Our target is the DUF6083 domain-containing protein from Streptomyces.

Target sequence: MTATLVRAEHGQPLPERAEAVPSPGAGKPMTCRYCLAPGRWHTTVGGAWIPMEPDPFPAYRVPARHRWRIAPDGTALPLGRAVPADTCRVSHFSVCPARPAPLESPELLARWRSHGGRG

Starting nanobody sequence: EVQLVESGGGLVQAGGSLRLSCAASGFTVSDADMGWYRQAPGKQRVVVASINTDGDTKYPDSVKGRFTISRDNAKNTVYLQMNSLKPEDTAVYYCAKYDMETGLPDHWGQGTQVTVSS

Predicted starting complex, target first:
């Protein structure tokens, strides 16, 4: 399955008669069953499902291993350090209070605390 | 300890059907994202179905419409229903549990052979 579902040619919101055709790039809404924070499901090329924080983060404030980008078709791809970018997306489980506090990053720690983490 | 045990493979004629089962222990299948992968001789292991904790599913085009992943939470078991089988579906099929932090498989079953004859 190549960059498979890279069907970037659609993405135009046409409010005219467009009945409930959500943009594939936005992911599917979800609520974390551990902390109740809202998120968006995306998939990787390898078929994994990843819940993403709904809002982008400033990339330079996120450790490289936590940086994701979302392709136009909604596929989540690692961003890493090699690709310059102003923003990135972060998996919800990098900042979920059911997971250990992300002490290495003040930006992730702030989000972790906003989801109810204590510490 | 997480364990995944696949069953249900075998020899089947082209056009036939099989249902694979993956019995899980050490975790609750409804709490994890799960997948089915296959590996043909000499090729890389590739995903053929995945399901998230909300029940959303994803399939590559090569099997979409023919394969269905599902789970039975009472039996703690994940299934792969394979219909309209083709010789190119011949492979060892593996059940996988995804790691919630990395989104990569962290546990695999031993695999079950599916052979589709013409």
């Amino acid at each position: 399955m190549t960059a498979t579902l890279v069907r970037a040619e659609h993405g135009q919101p046409l409010p005219e008669r467009a009945e409930a055709v959500p943009s594939p790039g936005a992911g599917k809404p979800m609520t974390c069953r551990y902390c109740l924070a809202p998120g968006r499901w995306h998939t990787t090329v390898g078929g994994a499902w990843i819940p993403m924080e709904p809002d982008p983060f400033p990339a330079y404030r996120v450790p490289a291993r936590h940086r994701w980008r979302i392709a136009p078709d909604g596929t989540a791809l690692p961003l890493g350090r090699a690709v310059p970018a102003d923003t990135c997306r972060v998996s919800h489980f990098s900042v979920c209070p059911a997971r250990p506090a992300p002490l290495e990053s003040p930006e992730l720690l702030a989000r972790w605390r906003s989801h109810g983490g204590r510490g | 300890e997480v364990q995944l045990v696949e069953s249900g493979g075998g020899l089947v004629q082209a056009g036939g059907s099989l249902r694979l089962s993956c019995a899980a222990s050490g975790f609750t299948v409804s709490d994890a994202d799960m997948g089915w992968y296959r590996q043909a001789p000499g090729k890389q292991r590739v995903v053929v179905a995945s399901i998230n904790t909300d029940g959303d599913t994803k399939y590559p085009d090569s099997v979409k419409g023919r394969f269905t992943i599902s789970r039975d939470n009472a039996k703690n078991t994940v299934y792969l229903q394979m219909n309209s089988l083709k010789p190119e579906d011949t492979a060892v099929y593996y059940c996988a549990k995804y790691d919630m932090e990395t989104g990569l498989p962290d546990h695999w079953g031993q695999g079950t052979q599916v052979t589709v004859s013409s």

Nothing here was measured in a laboratory: the structures and the effects on binding are all computational predictions.

## Step 1: Asn52 and Glu101

We begin with two replacements in the nanobody, Asn52 to Met and Glu101 to Ala (numbered sequentially along the chain), which together were predicted to be severely damaging. Asn52, in CDR2, had rested against the target's Trp41 and Trp49, while Glu101, in CDR3, had formed a salt bridge with the target's Arg99. The variant could not be placed reliably on the target, and either replacement might have been responsible. The starting design remained the incumbent, our best so far.

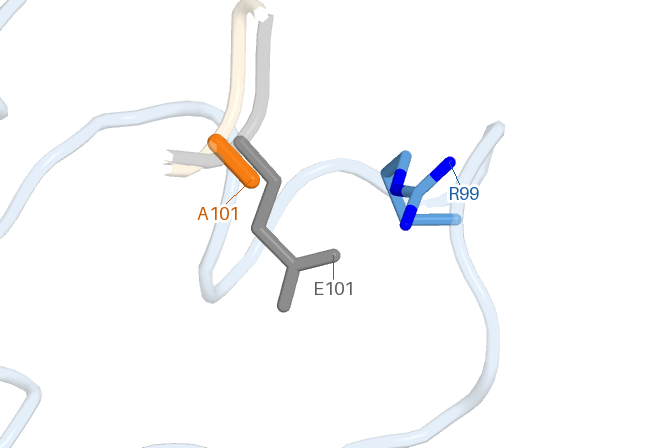
Glu101 to Ala, with the variant laid onto the earlier pose, showing the old side chain in gray, the new one in orange and the target's Arg99 in blue. Throughout, dashed lines are the polar contacts of just the one model drawn; the description keeps to bonds found in a majority of the models.

## Step 2: Asp33

With Asp33 to Phe, in CDR1, computed binding went down sharply. The aspartate had only grazed the target's Trp41 and Trp49, whereas the phenylalanine lay against both and reached the target's Phe93 too. Those contacts don't explain the loss, and they remind us that more contact need not mean a better design. Asp33 stayed.

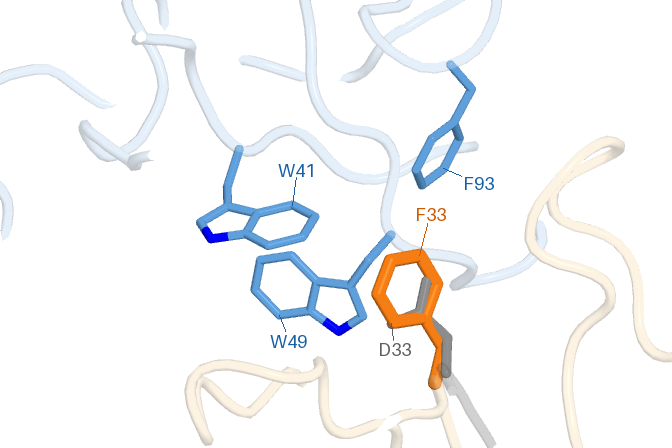
Asp33 to Phe, beside the target's Trp41, Trp49 and Phe93.

## Step 3: Glu101

Glu101 to Tyr was predicted to be tolerated, leaving the design about level with the incumbent. The salt bridge to the target's Arg99 disappeared, the nanobody shifted, and the tyrosine settled against the target's Phe93. An aromatic contact may have made up for an ionic one. With nothing gained overall, the glutamate was kept.

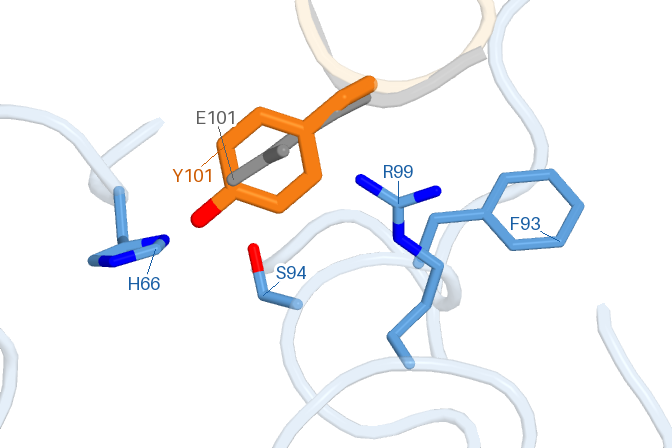
Glu101 to Tyr, with the target's His66, Phe93, Ser94 and Arg99.

## Step 4: Tyr98

Tyr98 to Asp, in CDR3, made the modelled interaction weaker and was dropped. The ring had covered the target's Gly47 and Ala48, but the aspartate only brushed the target's Ala48 and Trp49. Elsewhere, the nanobody's Asp33 gained contact with the target's Trp41 and Trp49, while its framework Tyr37 lost a hydrogen bond to the backbone of the target's Gly46. A flat glycine and alanine surface probably suits a broad ring better than a short, charged group.

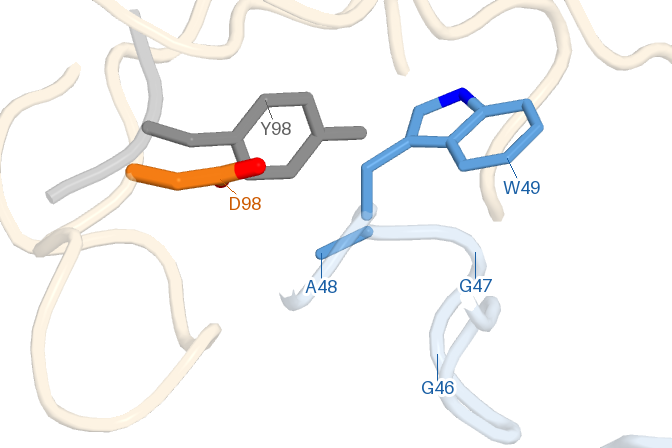
Tyr98 to Asp, alongside the target's Gly46, Gly47, Ala48 and Trp49.

## Step 5: Asp54

Back in CDR2, Asp54 to Ile was strongly disfavored by the calculation. The aspartate had both leaned on the target's Trp41 and hydrogen-bonded to it. No trustworthy complex emerged for the variant, so we can only infer a reason: tryptophan has a polar NH as well as a greasy ring, and an isoleucine side chain cannot accept its hydrogen bond. The incumbent stood.

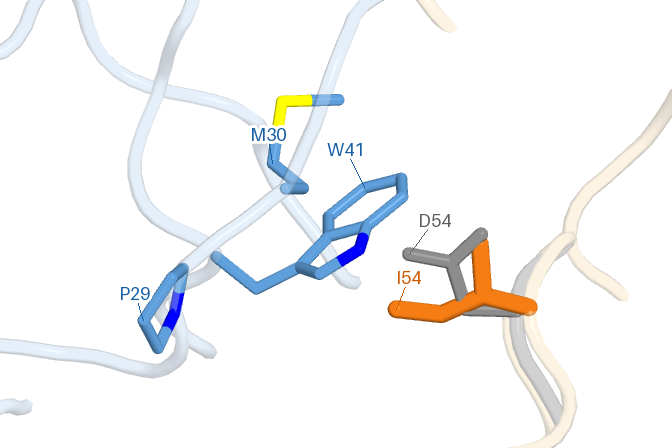
Asp54 to Ile, overlaid on the earlier pose near the target's Pro29, Met30 and Trp41.

## Step 6: Ser50

Ser50 to Asp, also in CDR2, sent computed binding down steeply, and the serine stayed. It had made hydrogen bonds to the target at Trp49 and at the backbone of Gly47. With aspartate, the model was unsure where the nanobody sat. Plausibly, a larger, charged group could not match the geometry of a small hydroxyl, which can both donate and accept a hydrogen bond.

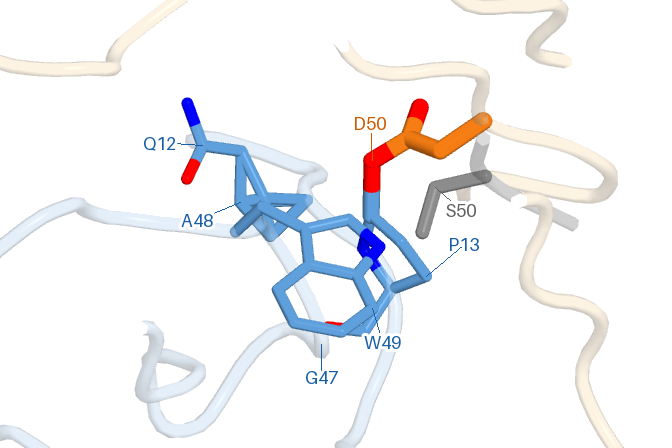
Ser50 to Asp, with the target's Gln12, Pro13, Gly47, Ala48 and Trp49.

## Step 7: Asn52

Next came Asn52 to Gly, and the modelled interaction got much weaker. Glycine removed the side chain that had lain against the target's Trp41 and Trp49, and no dependable binding arrangement remained. This time position 52 changed alone, so we can say that it was sensitive in its own right, probably because it filled space beside those rings. The asparagine was retained.

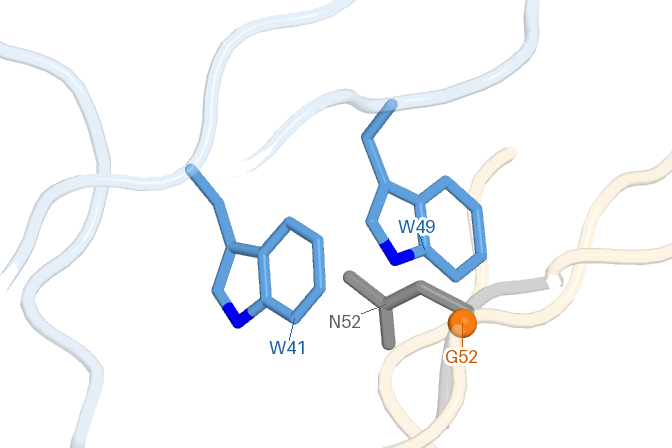
Asn52 to Gly, next to the target's Trp41 and Trp49.

## Step 8: Tyr59

Tyr59 to Phe, at the end of CDR2, left computed binding essentially unchanged. Neither ring made lasting contact with the target, so the lost hydroxyl presumably had little to do at the interface. The incumbent kept its tyrosine.

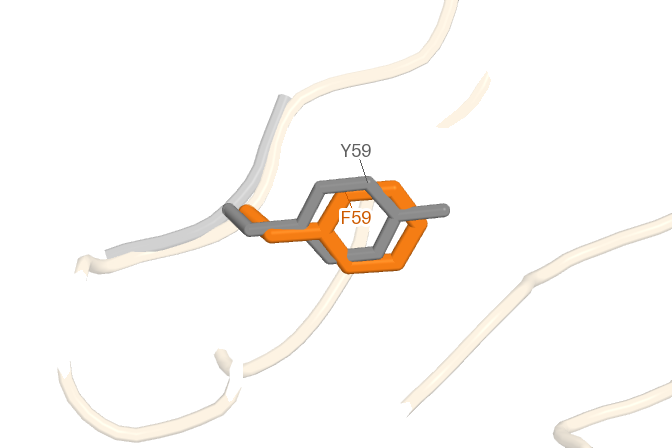
Tyr59 to Phe, with no target residue near enough to be drawn.

## Step 9: Glu101

Glu101 to His was predicted to be highly damaging and was discarded. Glutamate had paired with the target's Arg99, whereas the histidine variant had no well-defined placement. Losing the negative charge cannot be the whole story, since tyrosine had been tolerated here. Perhaps histidine gave up the salt bridge without supplying a good enough aromatic contact in exchange.

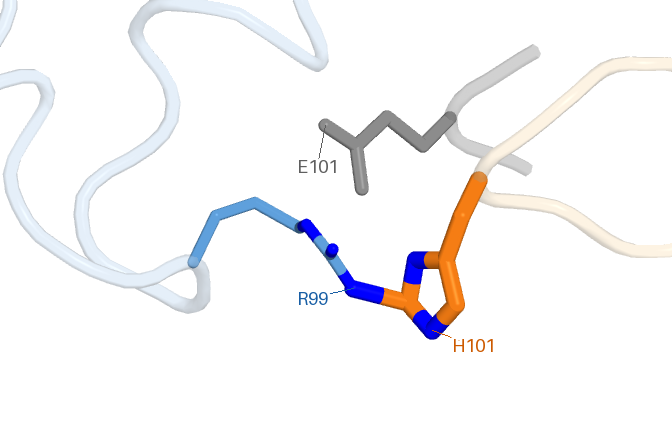
Glu101 to His, shown with the target's Arg99.

## Step 10: Ser30 and Tyr98

Ser30 to Asp in CDR1 and Tyr98 to Phe in CDR3 came together, and the pair was favored by the calculation. Serine had scarcely reached the target's Arg33, while the aspartate engaged it through a backbone hydrogen bond; a negative charge may also be welcome near an arginine. Phe98 covered the target's Gly47 and Ala48 as tyrosine had, suggesting that the ring sufficed for that contact. We cannot divide the credit, and both replacements passed into the new incumbent.

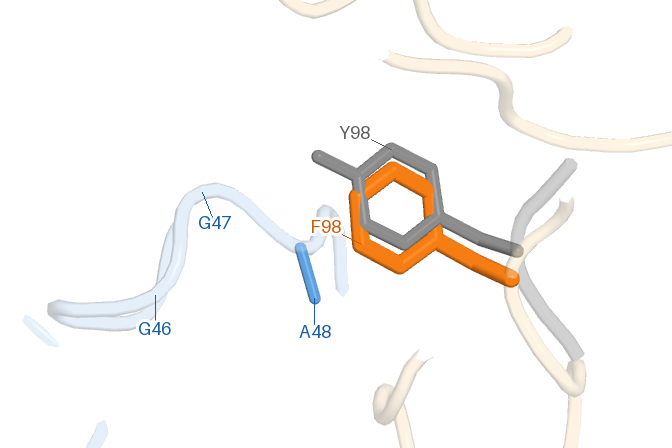
Tyr98 to Phe, beside the target's Gly46, Gly47 and Ala48.

## Step 11: Thr53

With Thr53 to Val, in CDR2, computed binding went up. Threonine had made only glancing contact with the target's Arg33 and Trp41, and valine nestled against both. The two side chains have nearly the same shape, but valine carries a methyl in place of the hydroxyl, which likely suited the indole ring and the arginine's hydrocarbon stem. Val53 was carried forward.

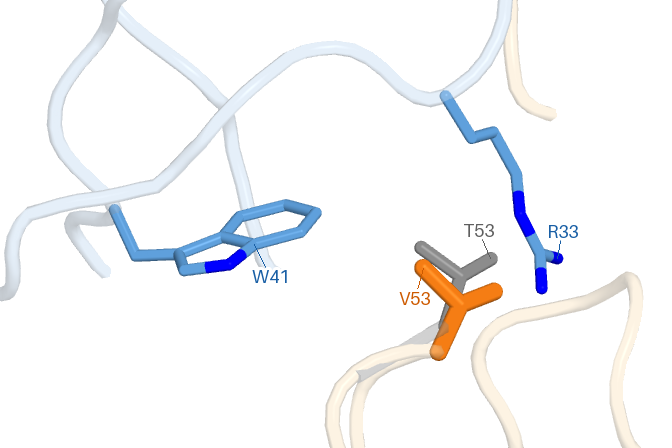
Thr53 to Val, with the target's Arg33 and Trp41.

## Step 12: Ser50

Ser50 to Gly made the modelled interaction far weaker, so the incumbent held. Glycine had no hydroxyl to offer the target's Gly47 backbone or Trp49, and the variant's position on the target was uncertain. Taken with the aspartate result, this suggested that the site needed a side chain that was both small and able to form those hydrogen bonds.

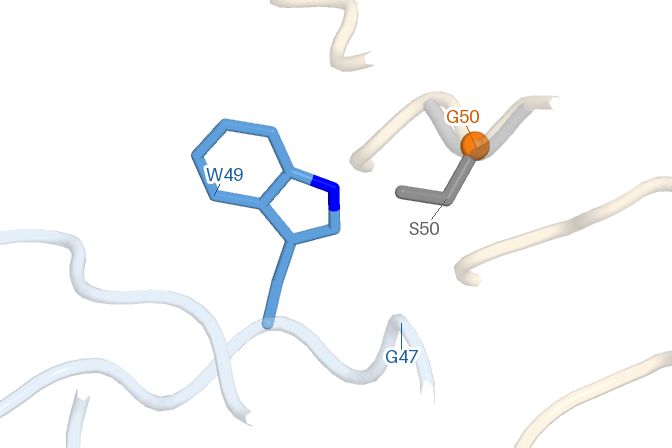
Ser50 to Gly, superimposed on the earlier pose with the target's Gly47 and Trp49.

## Step 13: Asn52

Asn52 to Trp was heavily disfavored by the calculation and was not kept. Where asparagine had fitted against the target's Trp41 and Trp49, the bulky replacement gave no credible complex. Removing the side chain and greatly enlarging it had now both been costly, which pointed to a space of rather specific size.

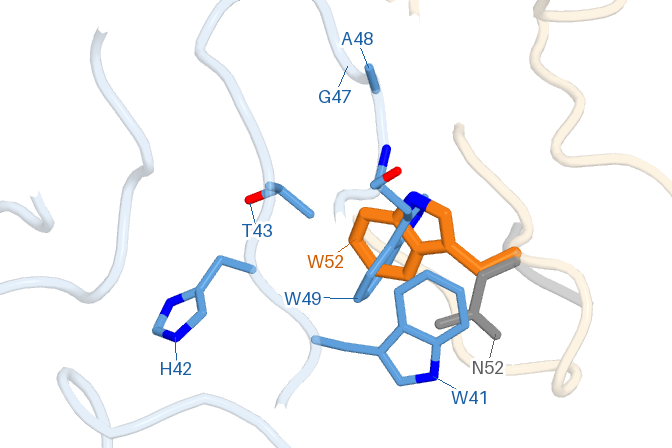
Asn52 to Trp, laid onto the earlier pose among target residues including Trp41, Thr43 and Trp49.

## Step 14: Asp56

After Asp56 to Ile, in CDR2, computed binding went a long way down. Isoleucine still lay against the target's Lys28 and Trp49, and the nanobody's Asp33 picked up contact with that tryptophan, but the salt bridge to the lysine was gone. The likely trouble was giving up a polar interaction and offering only hydrocarbon in return. Asp56 remained.

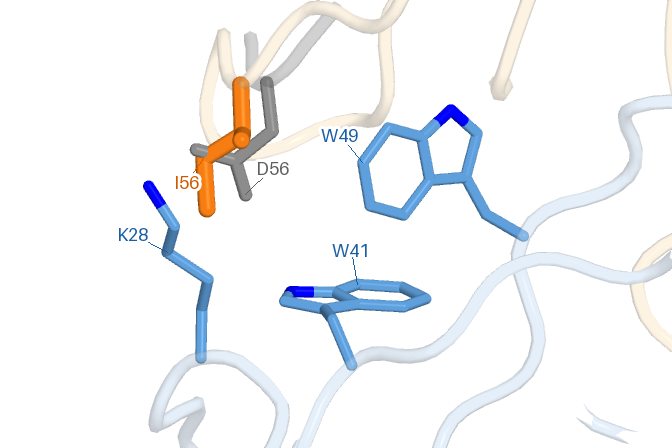
Asp56 to Ile, near the target's Lys28, Trp41 and Trp49.

## Step 15: Gly103

Gly103 to Val, in CDR3, was predicted to be advantageous. Glycine had just skimmed the target's Ala48, whereas valine sat against it and also met the target's Ile50. A compact hydrophobic side chain appears to have covered a nonpolar patch that glycine left unused. This variant became the incumbent.

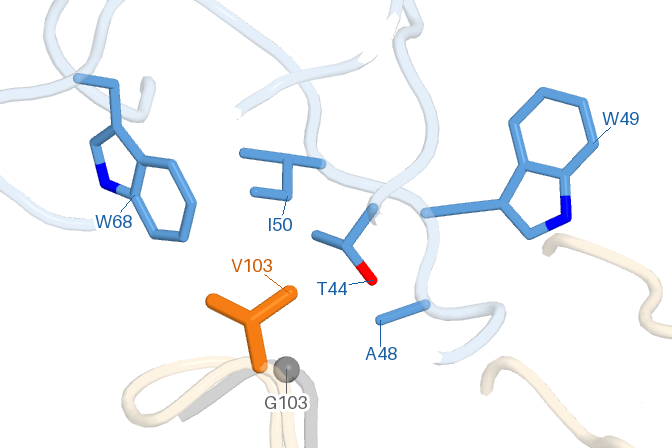
Gly103 to Val, with the target's Thr44, Ala48, Trp49, Ile50 and Trp68.

## Step 16: Asp56

Asp56 to Tyr was predicted to be tolerated, though it did not displace the incumbent. Like isoleucine, tyrosine lost the salt bridge while staying against the target's Lys28 and Trp49. But it also reached the target's Trp41 and hydrogen-bonded to the target's backbone at Pro29. So the charge was dispensable, apparently provided that other interactions took its place.

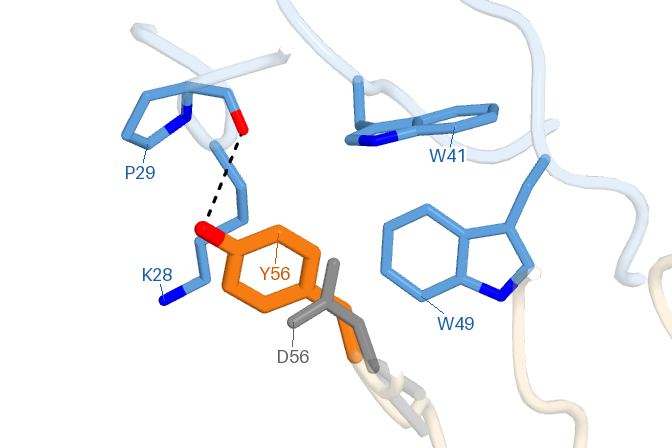
Asp56 to Tyr, among the target's Lys28, Pro29, Trp41 and Trp49.

## Step 17: Val103

With Val103 to Leu, the modelled interaction got weaker. On the target, leucine kept the contact with Ile50 and extended to Trp68, but it let go of Ala48. Both side chains are hydrophobic, so shape is the probable explanation: valine branches close to the backbone, where it could cover the alanine. The incumbent kept valine.

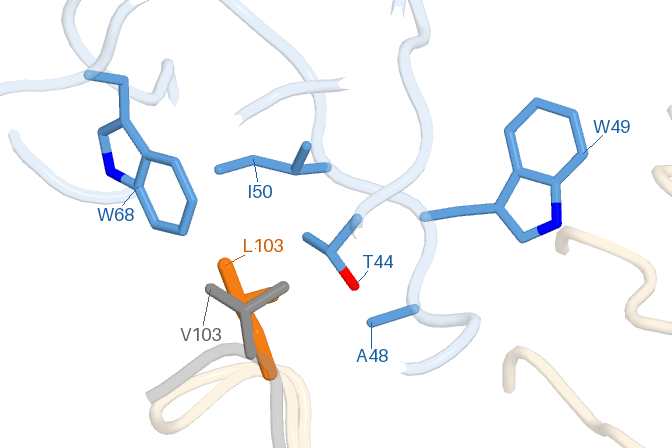
Val103 to Leu, alongside the target's Thr44, Ala48, Trp49, Ile50 and Trp68.

## Step 18: Val53 and Glu101

Val53 to Gly combined with Glu101 to Arg was predicted to be very damaging, and neither was retained. Gly53 lost the target's Trp41 and hardly reached its Arg33. Arg101 still touched the target's Arg99, but two positive charges now stood where the salt bridge had been.

Elsewhere, the nanobody's Met100 gained contact with the target's Tyr34, its Asp54 stopped resting on the target's Trp41, and its Lys58 lost a hydrogen bond to the target's Thr43. Lost packing and charge repulsion are both plausible causes, and this step could not separate them.

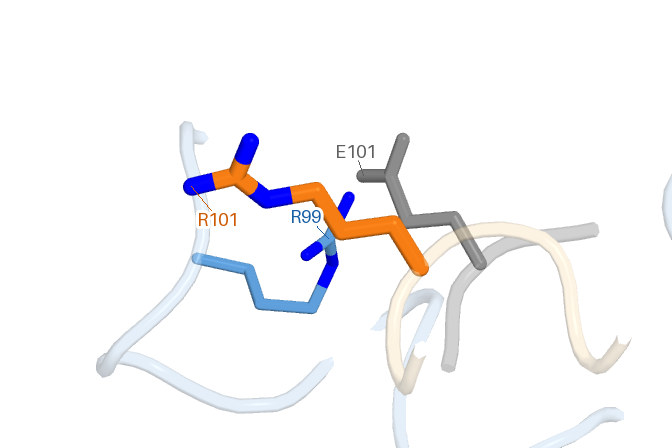
Glu101 to Arg, beside the target's Arg99.

## Step 19: Lys58

Lys58 to Asn, in CDR2, was neither favored nor disfavored by the calculation. Asparagine preserved the packing against the target's Thr43 and Trp49 but lacked lysine's hydrogen bond to the threonine, which suggests that this bond contributed little. The incumbent was unchanged.

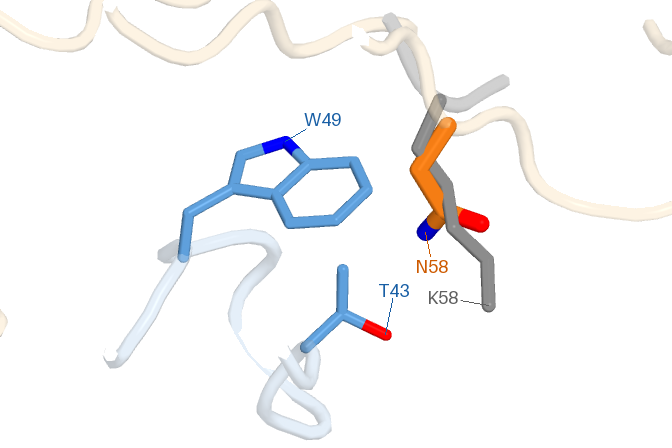
Lys58 to Asn, with the target's Thr43 and Trp49.

## What this target wants from a binder

The best design overall carried Ser30 to Asp, Thr53 to Val, Tyr98 to Phe and Gly103 to Val. The calculation favored it by a wide margin over the start, and its interface was predicted with confidence.

Final nanobody sequence: EVQLVESGGGLVQAGGSLRLSCAASGFTVDDADMGWYRQAPGKQRVVVASINVDGDTKYPDSVKGRFTISRDNAKNTVYLQMNSLKPEDTAVYYCAKFDMETVLPDHWGQGTQVTVSS

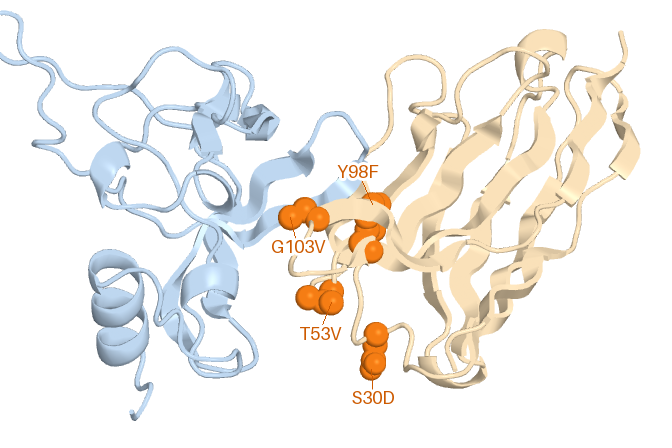
The whole final complex, with the target in pale blue, the nanobody in pale orange and the side chains that differ from the start as orange spheres.

So what should we take away? The predictions favored a CDR2 fitted closely to the target's Trp41 and Trp49: a small hydroxyl at Ser50, a medium-sized side chain at Asn52, a compact hydrophobe at Val53 and a hydrogen-bond acceptor at Asp54. Nanobody position 56 did best with a side chain that made a polar bond, either aspartate or tyrosine, while positions 58 and 59 each accepted the one replacement tried.

Around that core, the favored design set Asp30 and Asp31 of CDR1 against the target's Arg33, the latter in a salt bridge. Its framework Tyr37 and Val47 met the target around Gly46, and its Met100 lay on the target's Phe93, though these three, like Asp31, were never varied. In CDR3, the predictions preferred an aromatic ring at 98 over the target's Gly47 and Ala48, valine at 103 against the target's Ala48 and Ile50, and glutamate at 101 opposite the target's Arg99, with tyrosine an alternative in a shifted pose.

On the nanobody, they argued against removing or enlarging the side chains at 50 and 52, and against phenylalanine at 33, isoleucine at 54 or 56, aspartate at 98, leucine at 103 and histidine, or possibly arginine, at 101. On the whole, they favored keeping the polar core intact and adding modest, well-fitting side chains at its edges.